# Substitutions in a minibinder against a DUF1579 domain-containing protein

The starting design was a 92-residue minibinder that lay against its target, a DUF1579 domain-containing protein from Actinomycetes, using its second and third helices and the loop between them. All structures and binding outcomes described here were model predictions, and experiments might show something different.

Target sequence: MPASDFDFLIGTWDVEHDRLADTLGPPDGPRLRFRSRVTVQHILDGLGTADETRGTLADGSDFVGFSLRLFNPATDEWAIWWASKSRPGVLDDPVRGRFVDGRGTFVGAAEAGGRAFLARFHWIETGSAHPVWEQDFSFDGGATWEPVNWRMVHTRVDSQ

Starting binder sequence: SAEEELAEVNRLLALARDYRAQIRALGDTDEEAREALALAESAISMAKRNRRDVRNGHSLRESSFGYGNDNEEVVRALLVEVEEFKERKRRR

Folding the sequences together gives this model.
Amino acid sequence: MPASDFDFLIGTWDVEHDRLADTLGPPDGPRLRFRSRVTVQHILDGLGTADETRGTLADGSDFVGFSLRLFNPATDEWAIWWASKSRPGVLDDPVRGRFVDGRGTFVGAAEAGGRAFLARFHWIETGSAHPVWEQDFSFDGGATWEPVNWRMVHTRVDSQ
Amino acid sequence: SAEEELAEVNRLLALARDYRAQIRALGDTDEEAREALALAESAISMAKRNRRDVRNGHSLRESSFGYGNDNEEVVRALLVEVEEFKERKRRR
Repeated sequence: MPASDFDFLIGTWDVEHDRLADTLGPPDGPRLRFRSRVTVQHILDGLGTADETRGTLADGSDFVGFSLRLFNPATDEWAIWWASKSRPGVLDDPVRGRFVDGRGTFVGAAEAGGRAFLARFHWIETGSAHPVWEQDFSFDGGATWEPVNWRMVHTRVDSQ
Repeated sequence: SAEEELAEVNRLLALARDYRAQIRALGDTDEEAREALALAESAISMAKRNRRDVRNGHSLRESSFGYGNDNEEVVRALLVEVEEFKERKRRR
């Protein structure tokens, strides 16, 4: 059932982040590594999920982000939105896509500083103890994709 | 506001350049020093692009995709890592 595609993610997770510091810069540049914690819940009777991830960056500032995932039965697709504490009052344009053979791929149009590009999310290893989220960008309309610029590896929090 | 964004970007750029100069003045060429220099160079590059974008009328906080593009926060985090490198070298 496509609406259950994100059931694997329900619960509380410790998240290890490996992120290219400048996602719009050279792909071989420095990376930041940090941790967050997230609790993912069903919403809308299973037609969606929502979560807020919380961590701390090296400068002591909060890393806080909100994800909203909505299933559209009319298209058999998910849409995924992001908002962050660092950009109050702003909701990103969504990425859209679906799962095929246990791999989720979601693409959306993006812009920063007047520069248009595509953002792509990947959900992989979703049946494992450590589901993985990855992001890459395309600056040529999807003909080629830069190396993964952000990876999140999830480890389920023991509720005891 | 654009004025507030530009002021913070200029502050971060000046700090990043100062840190780069301090790393170079230490004279170390080992791997840790090269990594710290790379962090400072990345912070400089990001701050320069952020400044250009703000000067061109593009708000850093209102771009249409901010996931993984946390502008000023990332630059600050990079510079904390550079500062920690400087502290370790002073203690040796």

Helix 2 ran along target Ala21, Asp22, Leu24 and Pro30. The loop formed backbone hydrogen bonds with the target and set binder Phe65 among target Phe117, Phe121 and Phe137. Helix 3 covered target Arg19, Leu32 and Asp59. Below, residues belong to the binder unless marked as the target's, and "the parent" is the best design so far.

## 1. Positions 63, 73 and 74

This design had glutamine in place of Ser63 and asparagine in place of both Glu73 and Val74. In the loop, Ser63 had touched target Ala112 and bonded through its backbone to target Arg87. On helix 3, Glu73 had grazed the target, while Val74 had rested on target Ala21 and Leu32.

Predicted binding was essentially unchanged, and the parent was kept. Gln63 preserved the serine's contacts, and Asn74 added hydrogen bonds to target Arg19 and Ala21, perhaps only repaying the cost of burying a polar group.

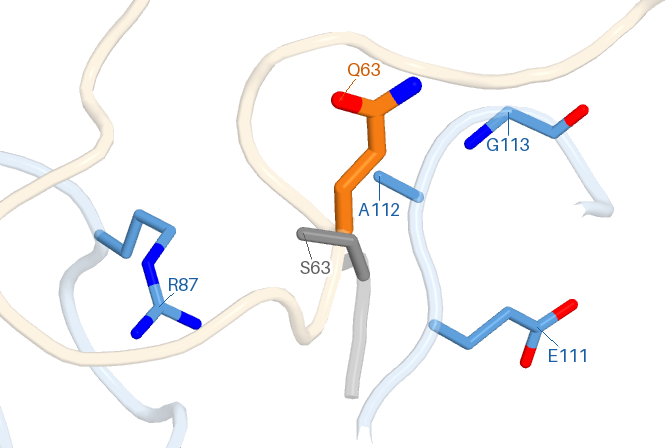
Glutamine (new, orange) in place of Ser63 (old, gray), beside target Arg87, Glu111, Ala112 and Gly113 (blue). In every panel, a dashed line is a polar contact in that particular model; the discussion ignores those that don't recur across predictions.

## 2. Positions 39 and 63

Methionine went in place of Leu39, which had met target Pro30 from helix 2, and histidine in place of Ser63, beside target Arg87 and Ala112.

The design came out ahead in the prediction and became the parent. Both positions kept their partners, while Gly66 gained a backbone hydrogen bond to target Gln135 and Phe65 left target Phe137. This comparison alone could not assign credit.

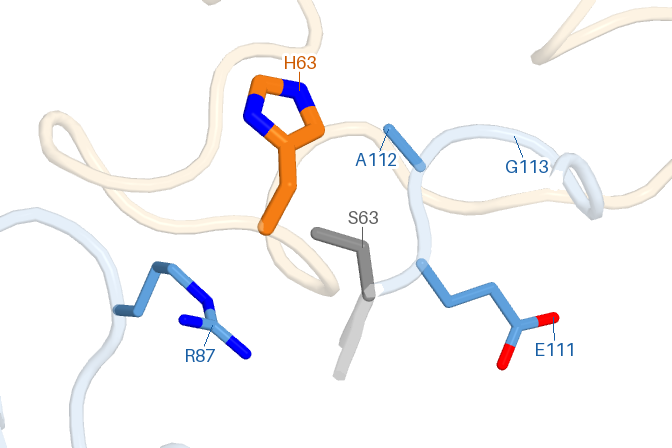
Histidine in place of Ser63, near target Arg87 and Ala112.

## 3. Positions 46 and 70

The substitutions were tryptophan in place of Met46, which had lain against target Ala21 and Asp22 from helix 2, and isoleucine in place of Asp70, a helix 3 residue without a stable partner in this parent.

The result was a poorer predicted binder. Trp46 reached only target Asp22, Ile70 found no lasting contact, and Ala77 lost target Leu32. The rigid indole may have fitted less well than methionine, though neither substitution was tested alone.

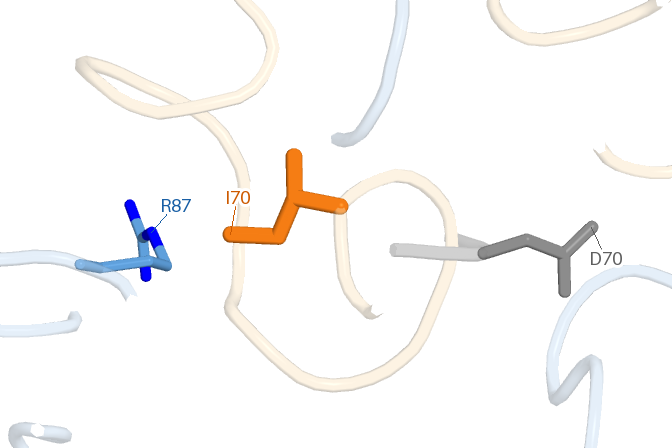
Isoleucine in place of Asp70, with target Arg87 and the parent overlaid on the new pose.

## 4. Position 73

Aspartate was put in place of Glu73, which had only brushed target Leu57, Asp59 and Ser86.

The design ranked level in the prediction and was not carried forward. Asp73 made the same faint contacts, suggesting that side-chain length mattered little in this pose.

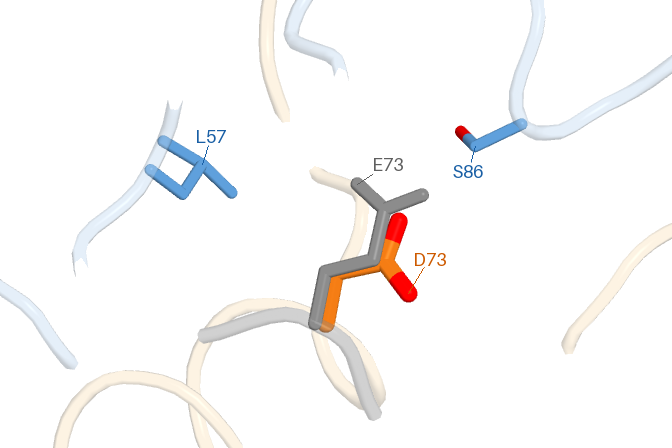
Aspartate in place of Glu73, near target Leu57 and Ser86.

## 5. Positions 46, 53 and 77

This design carried glutamine in place of Met46, leucine in place of Asp53 and glycine in place of Ala77. On helix 2, Met46 had touched target Ala21 and Asp22, and Asp53 had touched target Gly113. On helix 3, Ala77 had met target Leu32.

It fell far behind in the prediction. No reliable binding arrangement emerged, so contacts could not explain the loss, although reduced nonpolar surface and a helix-loosening glycine were plausible contributors.

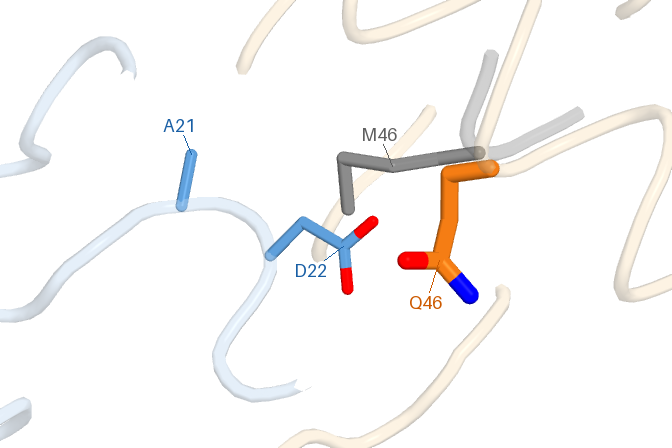
Glutamine in place of Met46, with target Ala21 and Asp22.

## 6. Positions 46 and 49

Helix 2 received arginine in place of Met46 and aspartate in place of Arg49. Both old residues had contacted target Asp22, Arg49 through a salt bridge while also leaning on target Leu24.

This was a much poorer predicted binder, and its placement was uncertain. An acid facing target Asp22 could have turned attraction into repulsion, but Arg46 may also have contributed.

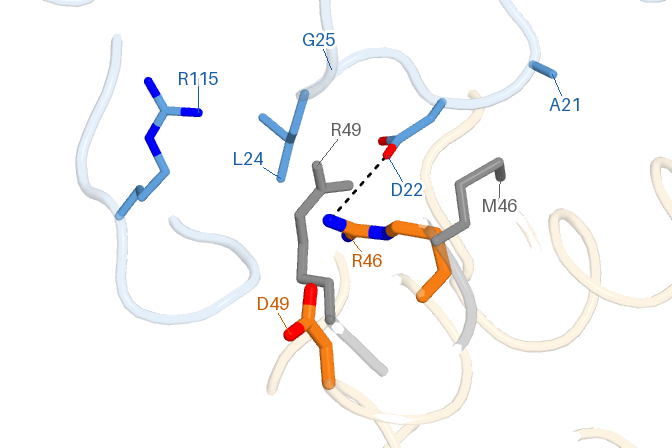
Arginine in place of Met46 and aspartate in place of Arg49, with target Ala21, Asp22 and Leu24.

## 7. Position 53

The sole substitution was glycine in place of Asp53, which had rested against target Gly113.

The design came out far behind in the prediction. Gly53 made no lasting contact, and His58 also lost target Gly113. Glycine probably both removed a supporting side chain and loosened the helix leading into the binding loop.

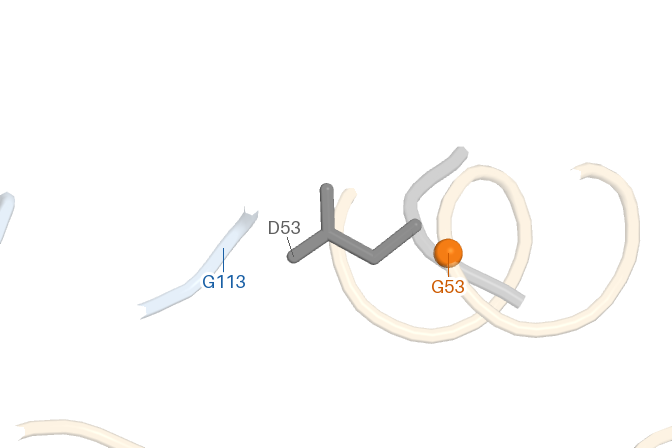
Glycine in place of Asp53, with target Gly113.

## 8. Positions 49, 65 and 68

Tyrosine went in place of Arg49, alanine in place of Phe65 and isoleucine in place of Gly68. Arg49 had paired with target Asp22. Phe65, well packed in the starting design, registered here only a light touch on target Arg19, as Gly68 did on target Thr23.

Predicted binding was far poorer, with no dependable pose. Losing the salt bridge or the aromatic ring could have been responsible, but the three effects were inseparable.

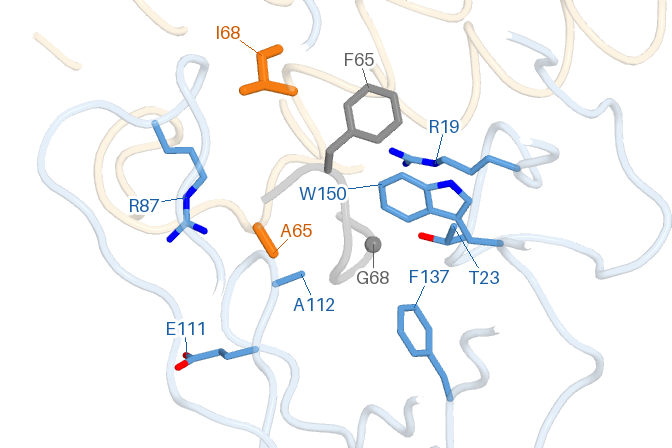
Alanine in place of Phe65 and isoleucine in place of Gly68, overlaid on the parent's pose with target Arg19, Thr23 and Phe137.

## 9. Position 68

Phenylalanine was introduced in place of Gly68, which had skimmed target Thr23 from early in helix 3.

The prediction scarcely moved, and the parent stayed. Phe68 contacted target Arg19, Phe34, Leu57, Phe63 and Trp150, while Gly66 lost its bond to target Gln135. Accommodating the ring may have cost as much as its packing gained.

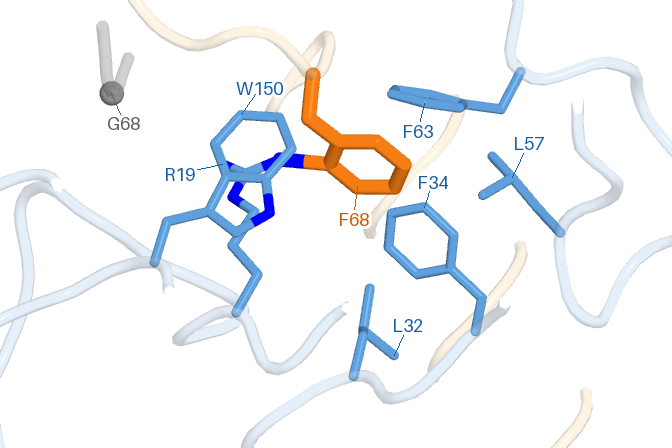
Phenylalanine in place of Gly68, with target Arg19, Phe34 and Trp150 and the parent overlaid on the new pose.

## 10. Position 42

This design had tyrosine in place of Ser42, a helix 2 residue that had sat against target Pro30.

It ranked far behind in the prediction and could not be placed with confidence. The space beside the proline was probably too tight for a ring.

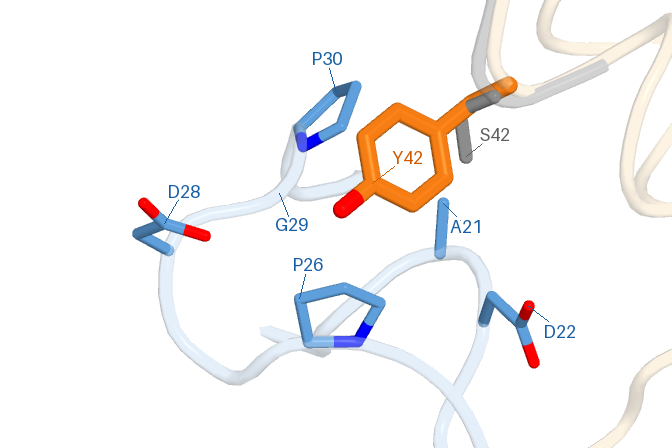
Tyrosine in place of Ser42, with target Ala21, Pro26 and Pro30.

## 11. Positions 39, 42 and 67

The substitutions were tryptophan in place of Met39, phenylalanine in place of Ser42 and phenylalanine in place of Tyr67. The first two positions had shared target Pro30. Tyr67, on helix 3, had touched target Asp92 and Phe121 and bonded to the backbone of target Asp93.

A much poorer predicted binder resulted, again without a trustworthy pose. Crowding at position 42 would agree with design 10, though the other substitutions could have added to the loss.

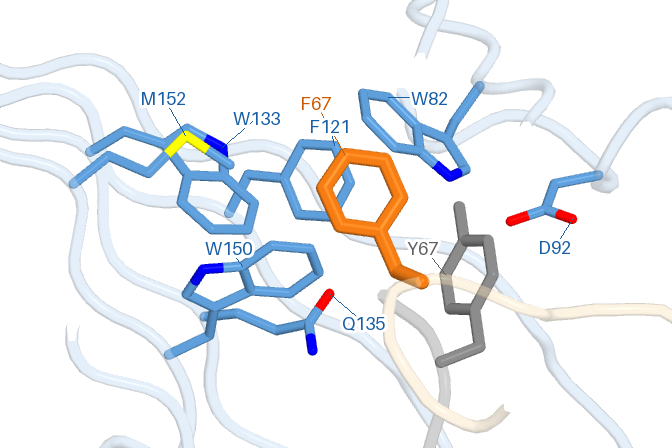
Phenylalanine in place of Tyr67, with target Trp82, Asp92 and Phe121.

## 12. Positions 63 and 80

Serine returned in place of His63, beside target Arg87 and Ala112, and histidine went in place of Val80, which had met target Ala58 and Asp59 from helix 3.

The design tied with the parent in the prediction and was set aside. Ser63 kept the backbone bond but lost target Ala112, whereas His80 added a hydrogen bond to the backbone of target Ala58. A loss and a gain may have cancelled.

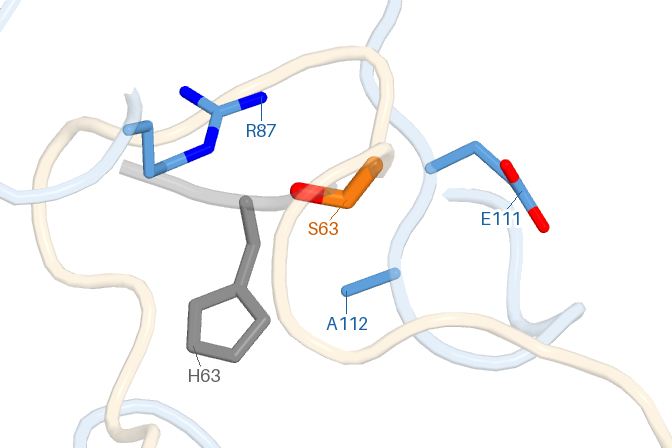
Serine in place of His63, with target Arg87, Glu111 and Ala112.

## 13. Position 39

Leucine returned in place of Met39, which had rested on target Pro30.

This better predicted binder became the parent. Leu39 kept the contact, but the pose shifted: Glu73 formed a salt bridge with target Arg19, and Ser64 and Tyr67 gained backbone bonds to target Asp93 and Thr23, respectively, while Met46 and Val74 lost some packing. Branched leucine may have seated the helix differently. Only His63 now differed from the start, so the histidine was itself favorable in the prediction.

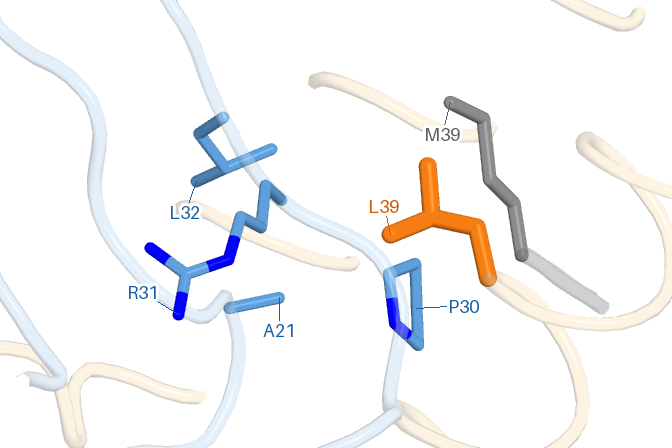
Leucine in place of Met39, with target Ala21, Pro30 and Leu32.

## 14. Positions 42, 70 and 79

This design combined threonine in place of Ser42, glutamine in place of Asp70 and arginine in place of Leu79. Ser42 had touched target Pro30. On helix 3, Asp70 had grazed target Ser86, and Leu79 had lacked a regular partner.

It came out ahead in the prediction, and all three substitutions were carried forward. Thr42 stayed on target Pro30, and Arg79 just reached target Asp59. Gln70 lay against target Arg19 and hydrogen-bonded to the side chain and backbone of target Thr23, while Phe65 traded target Phe117 for target Trp82. Glutamine's longer reach was a plausible cause, but it was not isolated.

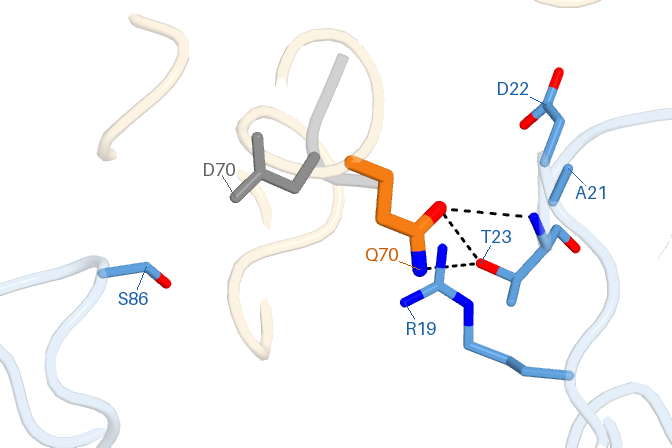
Glutamine in place of Asp70, with target Arg19, Thr23 and Ser86.

## 15. Positions 67 and 79

Arginine went in place of Tyr67 and methionine in place of Arg79. Tyr67 had contacted target Phe117 and Phe137 and bonded to target Gln135, whereas Arg79 had only brushed target Asp59.

Predicted binding held steady, and the parent was retained. Arg67 bonded to target Thr23 and Gln135 and lay against target Phe137 and Trp150, so its flat guanidinium group may have stood in for the ring. Met79 remained peripheral.

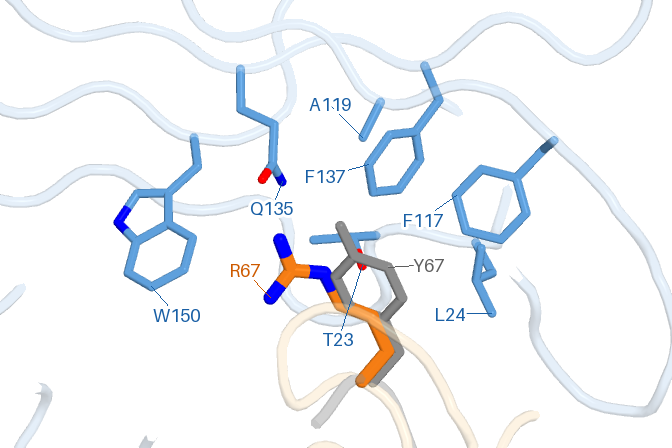
Arginine in place of Tyr67, with target Thr23, Gln135, Phe137 and Trp150.

## 16. Positions 63, 67 and 80

The design had serine in place of His63 and phenylalanine in place of both Tyr67 and Val80. His63 had engaged target Arg87, Ala112 and Gly113; Tyr67, target Phe117, Gln135 and Phe137; and Val80, target Asp59.

It came out neither ahead nor behind in the prediction, leaving the parent in place. Hydrogen bonds to target Gly113 and Gln135 disappeared, but Phe67 added target Leu24 and Ala112, and Phe80 added target Ala58. Extra packing may have offset the lost bonds.

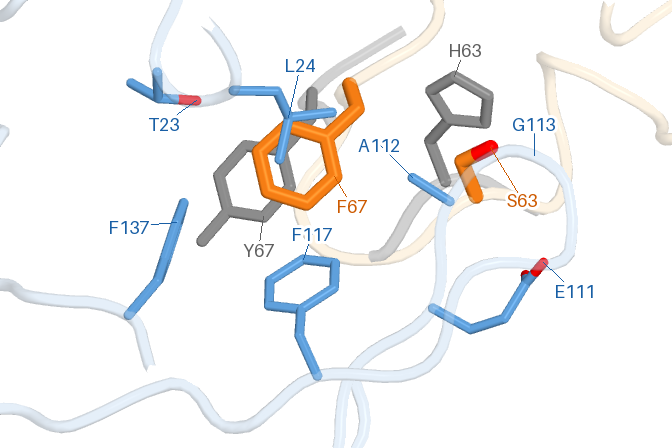
Phenylalanine in place of Tyr67 and serine in place of His63, with target Leu24, Ala112, Phe117 and Phe137.

## 17. Position 42

Tyrosine was put in place of Thr42, which had sat against target Pro30.

The design was a far poorer predicted binder. Tyr42 touched target Ala21, Asp22, Pro26, Gly29 and Pro30, but in light of design 10 this wider contact probably reflected crowding.

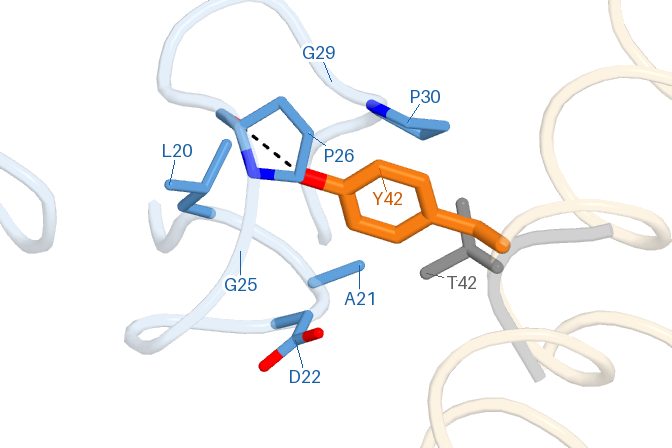
Tyrosine in place of Thr42, with target Ala21, Asp22, Pro26 and Pro30.

## The final design and what the predictions favor

Design 14 was the best overall, with a confidently modelled interface and far better predicted binding than the start. It differed from the start by Thr42, His63, Gln70 and Arg79.

Final binder sequence: SAEEELAEVNRLLALARDYRAQIRALGDTDEEAREALALAETAISMAKRNRRDVRNGHSLREHSFGYGNQNEEVVRALRVEVEEFKERKRRR

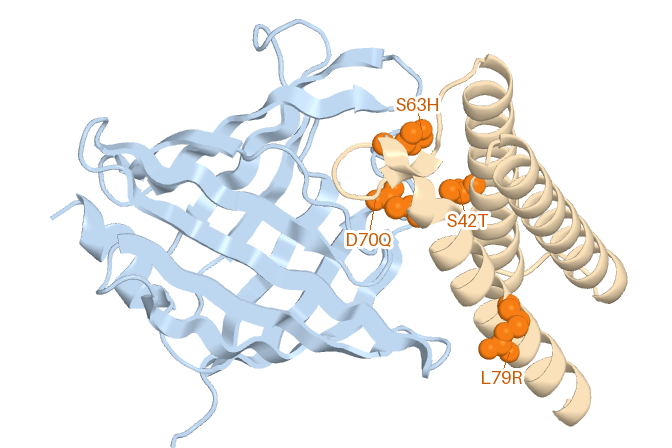
The final complex, with the target pale blue, the binder pale orange and side chains that differ from the start as orange spheres.

In the loop, the predictions favored histidine at 63, in a setting of backbone bonds to target Arg87, Asp92 and Glu111, with Phe65 against target Trp82 and Phe121. On helix 3, the best design used long polar side chains, Gln70 and Glu73, at target Thr23 and Arg19, and paired Arg76 with target Asp59. Position 67 accepted tyrosine, phenylalanine or arginine beside the target's aromatic residues, while added bulk at 68 or 80 brought no net predicted gain.

Helix 2 appeared least tolerant. The predictions favored leucine over methionine at 39, a small serine or threonine at 42 against target Pro30, and retaining Met46, the Arg49 salt bridge to target Asp22, and Asp53 against target Gly113. The clearest things to avoid were an aromatic ring at 42 and glycine at 53.